Redesigning a minibinder against a sea cucumber ribonuclease P subunit

The surface our binder covers is made of helices lying beside beta strands, with a few loop residues at the rim. It belongs to the putative ribonuclease P protein subunit p14 of Stichopus japonicus.

Here is the target sequence: MEGEFERIVLKSPQYHYMMVQLDLFGAKANFDSDLFKNLIMKALKGLHGDVGGSISVDIIRFEKKSLKSILRVPSIGLVKVWSALTLYSSHNDKPCHFKVSKVSPHLPSLSVNSRDFTSELLLEKV

And here is the starting design, a helical minibinder of 74 residues: MERDRDELLEEIERRLRDFESNAAVDDDTLEFLASFLRQLRSSSGGGGEFSRRAVRNFLEFVEILRDYLEALFN

Computed backbone of the complex, before any changes:
Amino acid sequence: MEGEFERIVLKSPQYHYMMVQLDLFGAKANFDSDLFKNLIMKALKGLHGDVGGSISVDIIRFEKKSLKSILRVPSIGLVKVWSALTLYSSHNDKPCHFKVSKVSPHLPSLSVNSRDFTSELLLEKV
Amino acid sequence: MERDRDELLEEIERRLRDFESNAAVDDDTLEFLASFLRQLRSSSGGGGEFSRRAVRNFLEFVEILRDYLEALFN
Repeated sequence: MEGEFERIVLKSPQYHYMMVQLDLFGAKANFDSDLFKNLIMKALKGLHGDVGGSISVDIIRFEKKSLKSILRVPSIGLVKVWSALTLYSSHNDKPCHFKVSKVSPHLPSLSVNSRDFTSELLLEKV
Repeated sequence: MERDRDELLEEIERRLRDFESNAAVDDDTLEFLASFLRQLRSSSGGGGEFSRRAVRNFLEFVEILRDYLEALFN
């Protein structure tokens, strides 16, 4: 019992956090967090099928103006989410790209990059 | 001249093969990436800035993923 608990604590975080920004290449769109998540799930299902669509992706933070977000994903689904976002290239026949700028088992983005989300994050609180 | 789509796809294939010999990369990851590569090859969709950008992003991702997984397990 003690050894298993220590192994879990030391090695394998249950979640990873991803800083992701949607680039529409100059096109204007009024994305809210629901549409942003729907696009992510569309990418997962389109590229990974039902396995991808079953991955539990949570939007922890979302900034409408920049289309920047922080995602929480299960660690075992991280590679599928990361690859789906990176490889997804169009929405409704318009170009788009998710830029994944940071991946971490911790929320260092709140402590290191809080300036990029300050106005939005301060209102929502973690 | 910039590398074309077929050259980028060949480079991606070489990188994925290197992962198959690397015990630090799990099989689920390799299977997905290999399936996506096959899909890109079979589409015979060729030209255009978006196609080359998507393939370039794929290559970049594969390289960054290797670095991240090595850091995560070391």

Every structure, gain, loss and neutral result here is computed rather than measured. We compare each variant with the parent sequence, meaning the best design so far.

If we mutate the binder's phenylalanine 58 to tyrosine, it will likely bind the target worse. In the parent, this ring on the third helix rests against the target's Leu87; the variant cannot be placed reliably. A hydroxyl may be unwelcome beside that leucine.

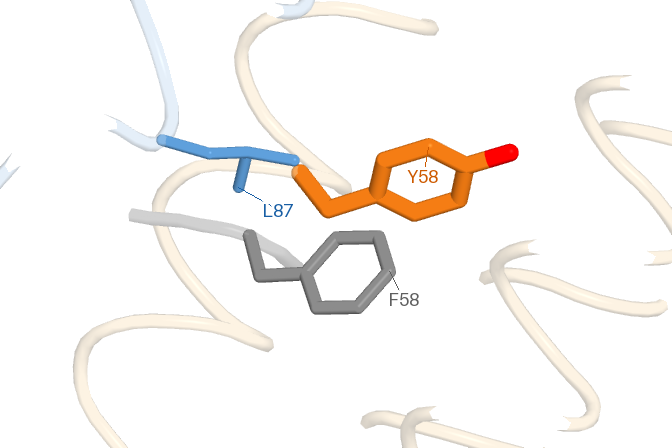
Phenylalanine 58 to tyrosine beside Leu87, with the old side chain gray, the new one orange and the target blue. Here and below, any dashes link polar atoms that lie close in one sampled model; some don't hold up in repeat predictions, and the text doesn't count them.

Next we change phenylalanine 61 to methionine, and the predicted outcome is a decline. The ring lies across the target's Trp82, Ser83 and Thr86, and without it the binder's position is uncertain. A flexible chain probably covers this helical surface less well.

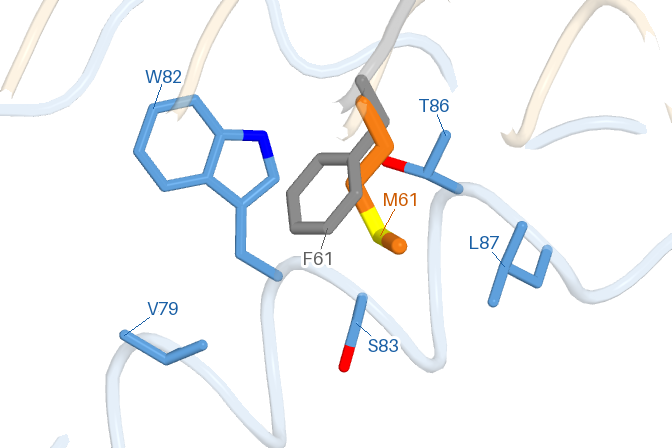
Phenylalanine 61 to methionine, overlaid on the parent pose near the target's Trp82, Ser83 and Thr86.

Phenylalanine 32 to threonine is computed to be favorable. This second-helix residue gives up the target's Leu47, His48, Ser83 and Leu87, and instead touches Val79 and hydrogen bonds to Lys80. Threonine, with a methyl and a hydroxyl, plausibly suits that mixed patch. We carry it forward.

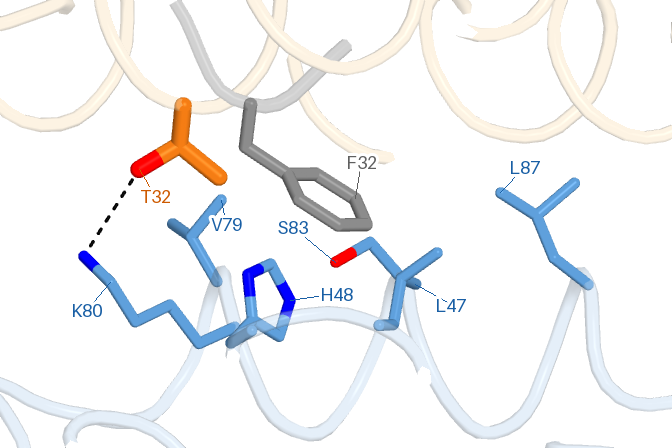
Phenylalanine 32 to threonine, with the target's Leu47, His48, Val79 and Lys80.

If we combine phenylalanine 36 to methionine, phenylalanine 58 to isoleucine, isoleucine 64 to proline and tyrosine 68 to glutamate, binding will likely be far worse. The original residues span the target from Leu47 through Trp82 to His16, and no dependable pose remains. Proline may disrupt the third helix, but we cannot single it out.

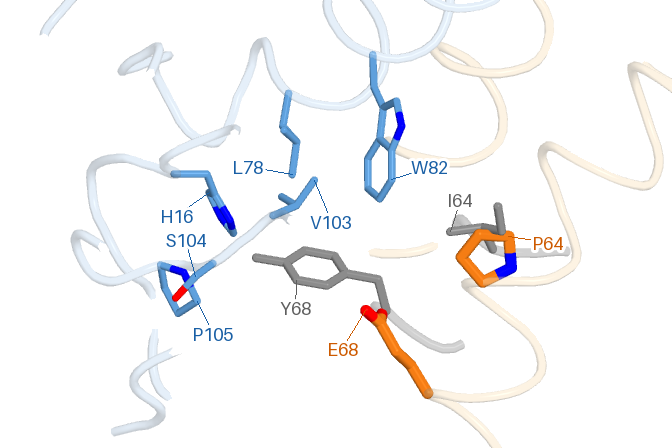
Tyrosine 68 to glutamate and isoleucine 64 to proline, overlaid on the parent pose near the target's His16 and Trp82.

We now change leucine 8 to glycine, leucine 9 to isoleucine, asparagine 57 to arginine and tyrosine 68 to histidine. The prediction is a steep decline, with no trustworthy placement. Only the tyrosine had substantial target contacts, although glycine could also loosen the binder's first helix.

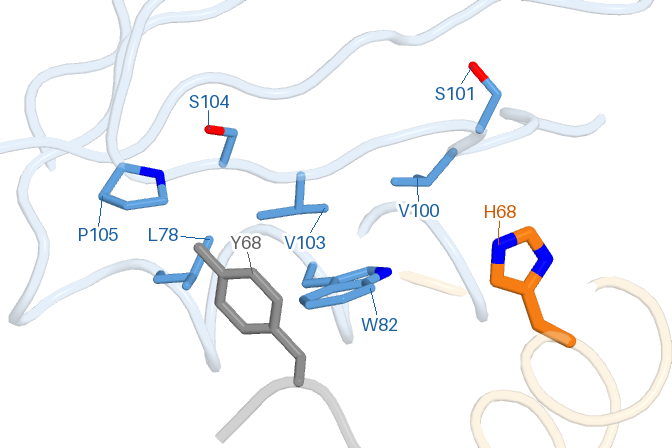
Tyrosine 68 to histidine, overlaid on the parent pose near the target's Leu78, Trp82 and Val103.

Phenylalanine 73 to tryptophan has essentially no predicted effect. Previously without a stable partner, this residue near the binder's end gains a backbone hydrogen bond to the target's Lys11, which apparently adds little. We keep the parent sequence.

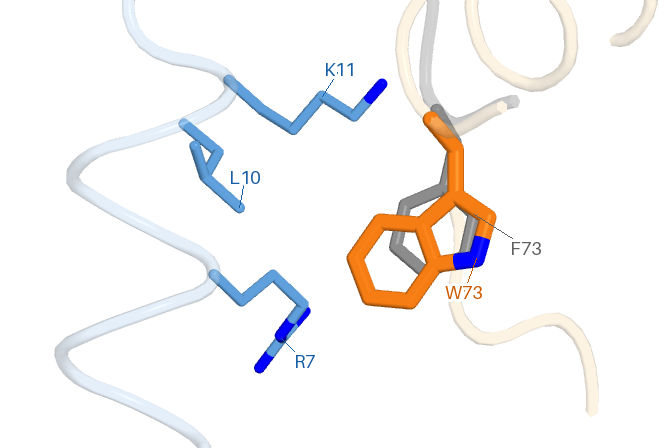
Phenylalanine 73 to tryptophan, with the target's Arg7, Leu10 and Lys11.

If we mutate leucine 65 to phenylalanine, we expect worse binding. Both side chains meet the target's Val79 and Trp82, but the binder shifts, perhaps to accommodate the ring. Its Asp26 and Thr29 gain polar contacts with the target's Lys80, while its Thr32 leaves Val79 and Lys80 for Leu47.

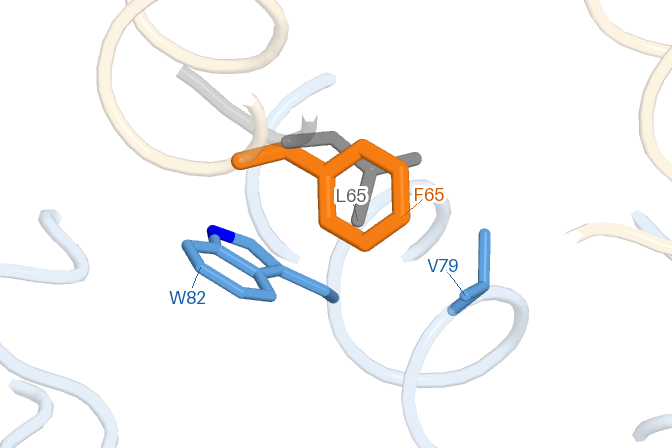
Leucine 65 to phenylalanine, with the target's Val79 and Trp82.

Changing leucine 72 to proline brings a predicted decline. The leucine sits against the target's Pro105, and the variant has no convincing pose. Proline lacks the backbone hydrogen a helix uses, so it may fray the end of this one.

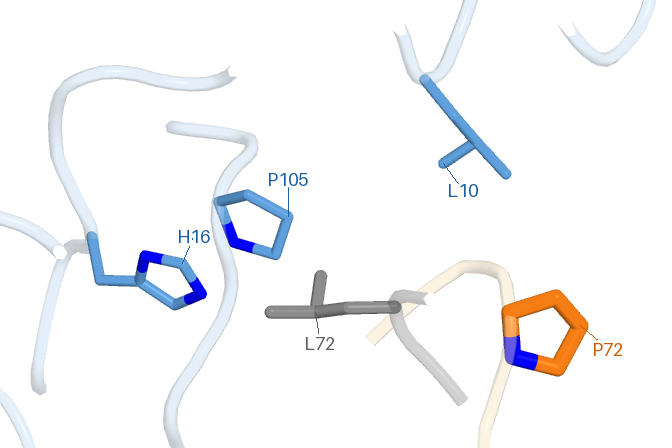
Leucine 72 to proline, with the target's Leu10, His16 and Pro105.

Phenylalanine 50 to serine is modelled as roughly neutral. This loop residue loses its contact with the target's Ser89, suggesting that a ring against that small polar side chain contributes little. The parent stays.

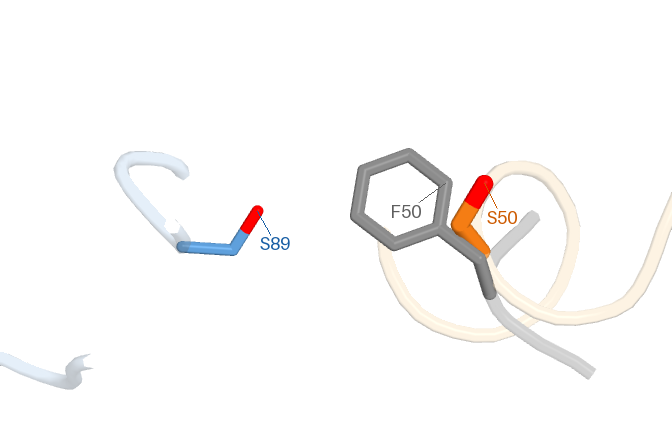
Phenylalanine 50 to serine, with the target's Ser89.

If we mutate glutamine 39 to alanine, binding will likely be about the same. Either residue only grazes the target's Leu47. The pose shifts and the binder's Phe36 reaches the target's Thr86, without evident benefit, so we retain glutamine.

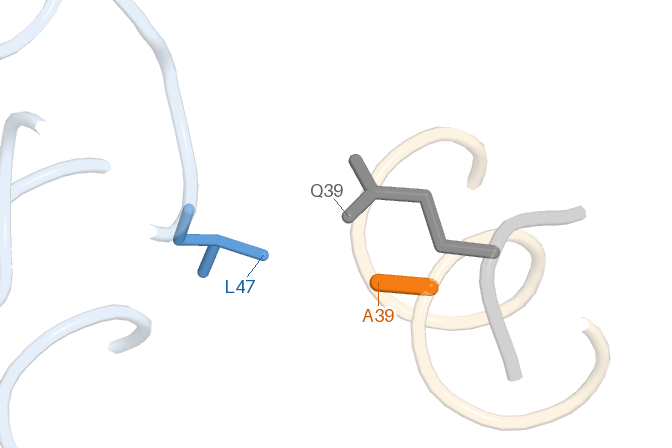
Glutamine 39 to alanine, with the target's Leu47.

We change isoleucine 64 to arginine, and the predicted outcome is a large improvement. Arginine keeps the contact with the target's Trp82 and adds a hydrogen bond to the backbone of Val100. Its long stem and polar tip seem well matched to a ring beside a strand. The binder also shifts: its Asp26 forms a salt bridge and its Thr29 a hydrogen bond with the target's Lys80, its Thr32 trades Lys80 for Leu47, and both threonines leave Val79. Much of that also happened with phenylalanine at 65, so the backbone bond is the likelier explanation. This becomes the parent sequence.

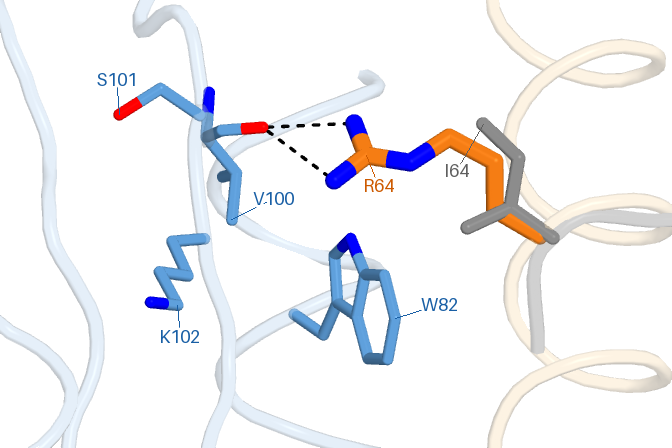
Isoleucine 64 to arginine, with the target's Trp82 and Val100.

Alanine 54 to glutamine is computed to be unfavorable. Alanine only brushes the target's Leu87, whereas glutamine hydrogen bonds to that residue's backbone and to Ser89. However, the binder moves, and its Asp26 and Thr29 lose their bonds to the target's Lys80, which may outweigh the gain.

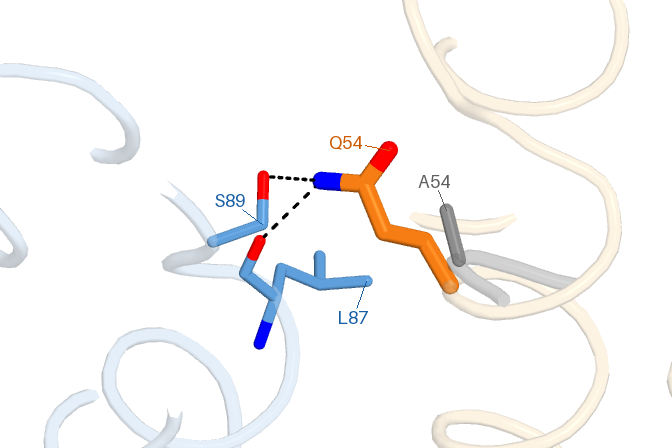
Alanine 54 to glutamine, with the target's Leu87 and Ser89.

If we combine alanine 23 to phenylalanine, arginine 53 to tyrosine, arginine 64 to leucine and leucine 72 to phenylalanine, binding will likely worsen. Position 23 stays off the interface, the tyrosine adds the target's His97, and the ring at 72 exchanges Pro105 for Ser12, Pro13 and His16. The arginines' bonds to the target backbone at Ser89 and Val100 disappear, a plausible cost that this variant cannot isolate.

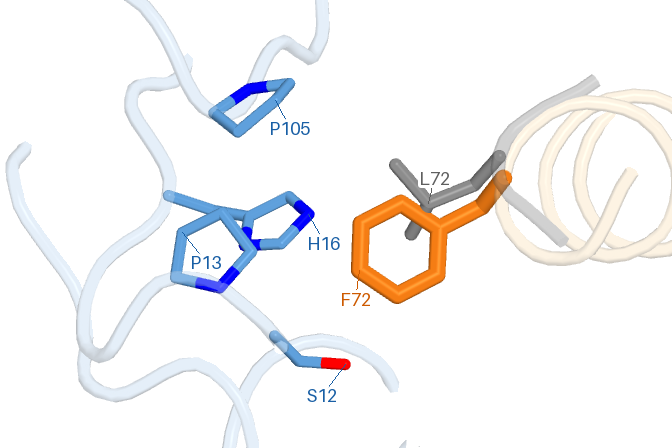
Leucine 72 to phenylalanine, with the target's Ser12, Pro13, His16 and Pro105.

We change tyrosine 68 to histidine alone, and predicted binding declines. The hydrogen bond to the target's His16 survives, as do contacts with Trp82 and Val103. The smaller ring no longer lies against His16, Leu78 or Ser104, and that lost coverage may be the cost.

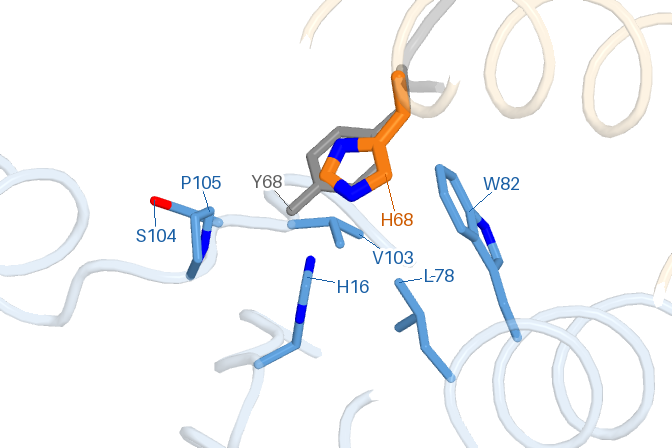
Tyrosine 68 to histidine, with the target's His16, Leu78, Trp82 and Ser104.

Phenylalanine 61 to isoleucine is predicted to be unfavorable. Both touch the target's Trp82, Ser83 and Thr86, so the contacts do not explain it. Together with the methionine result, it suggests a preference for a flat ring.

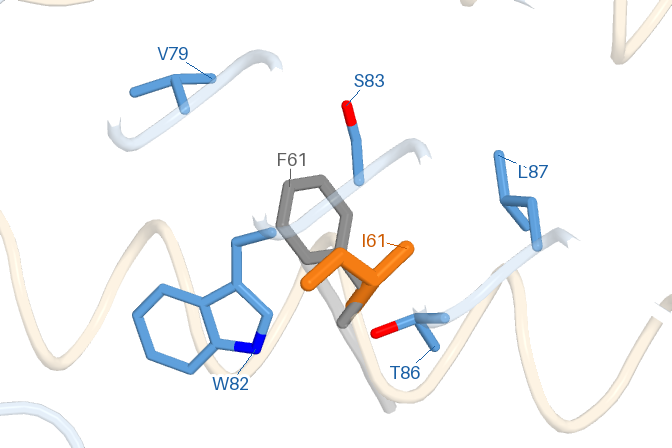
Phenylalanine 61 to isoleucine, with the target's Trp82, Ser83 and Thr86.

If we mutate tyrosine 68 to leucine, we expect far worse binding. Of tyrosine's partners on the target, only Val103 remains. Leucine offers neither a ring for Trp82 nor a hydrogen bond for His16, which may be why it costs more than histidine.

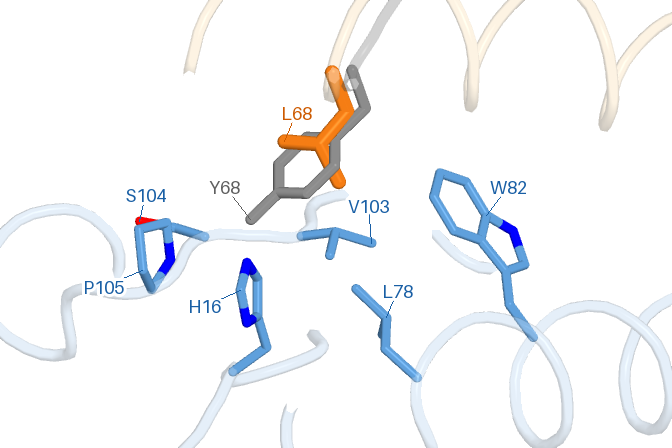
Tyrosine 68 to leucine, with the target's His16, Trp82 and Val103.

Changing threonine 29 to isoleucine gives a computed decline. Isoleucine adds contact with the target's Val79 but cannot hydrogen bond to Lys80, and the binder's Asp26 loses its salt bridge too. That lysine appears to prefer polar company.

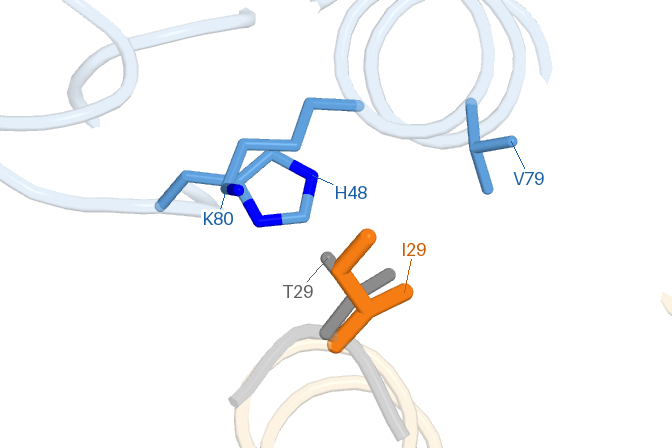
Threonine 29 to isoleucine, with the target's His48, Val79 and Lys80.

Arginine 64 to tyrosine is modelled as strongly unfavorable. The binder adopts a different pose, with tyrosine hydrogen bonding to the target's His16 and lying along Val103, Ser104 and Pro105. The rigid ring presumably cannot reproduce arginine's reach from Trp82 to the Val100 backbone.

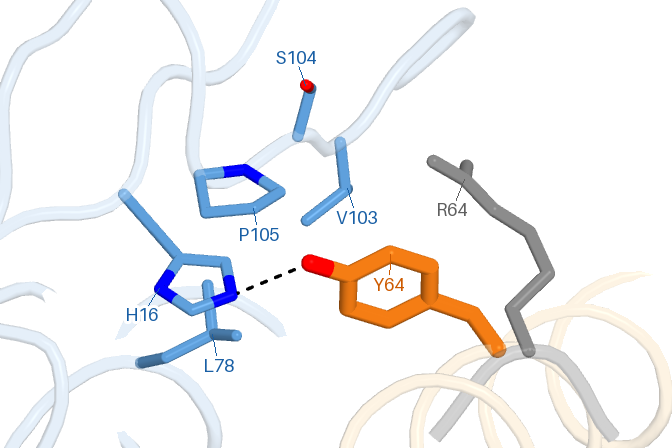
Arginine 64 to tyrosine, with the parent overlaid on the new pose near the target's His16, Val103 and Pro105.

If we combine arginine 5 to aspartate, phenylalanine 36 to leucine, alanine 54 to glutamine and tyrosine 68 to histidine, binding will likely improve. Position 5 has no lasting target contact either way. Leucine keeps the target's Leu47 and exchanges Leu87 for His48, glutamine bonds to Ser89 and the Leu87 backbone, and histidine holds His16, Trp82 and Val103. As the pose shifts, the target's Lys80 leaves the binder's Asp26 and Thr29 and bonds to its Thr32.

Notice that the glutamine and histidine were each unfavorable alone. Perhaps the smaller residue at 36 lets them settle differently, but no variant separates the contributions. We keep all four mutations.

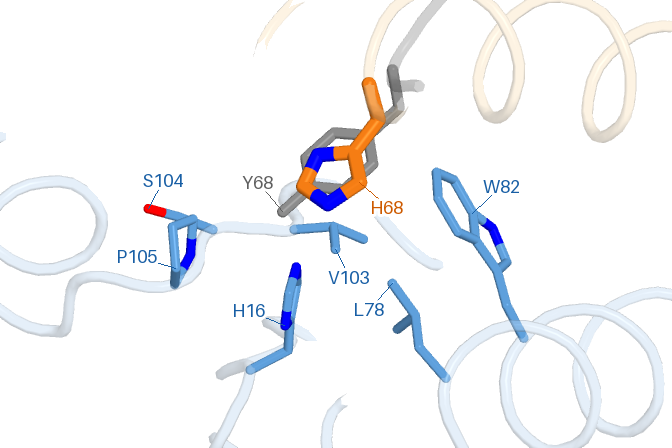
Tyrosine 68 to histidine in the combined variant, with the target's His16, Trp82 and Val103.

That variant, which also carries Thr32 and Arg64, is the best overall. Its modelled interface is confident, and it is predicted to bind far better than the starting design.

Here is its sequence: MERDDDELLEEIERRLRDFESNAAVDDDTLETLASLLRQLRSSSGGGGEFSRRQVRNFLEFVERLRDHLEALFN

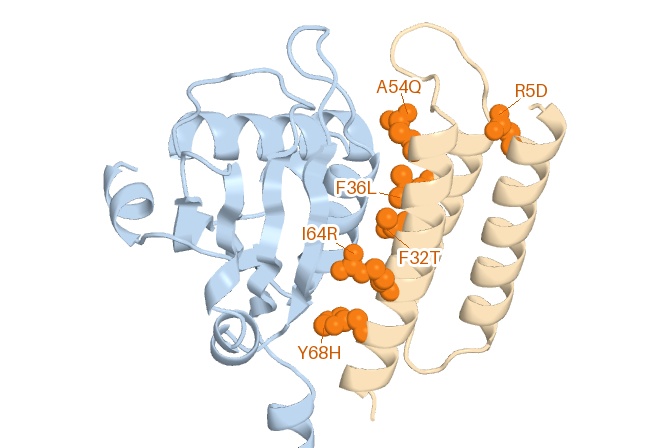
The final complex, with the target pale blue, the binder pale orange and side chains that differ from the start as orange spheres.

So what does this target want? At the center, the predictions favor hydrophobic side chains on the binder's third helix: Phe58 against the target's Leu87, Phe61 across Trp82, Ser83 and Thr86, and Leu65 beside Val79. At binder position 64 they favor arginine, which touches the target's Trp82 and reaches the Val100 backbone. At 68 they favor a ring that hydrogen bonds to the target's His16: tyrosine in single comparisons, with histidine, like glutamine at 54, succeeding only in the final combination.

Around the target's Lys80, they favor small or acidic polar residues. In the final model the binder's Asp28 and Thr32 engage that lysine, while its Thr29 rests on the target's Val79. They argue against proline in the third helix, a hydroxyl at 58, giving up the ring at 61 or 68, and introducing one at 64 or 65. And they favor judging each new contact together with whatever the binder loses when it moves.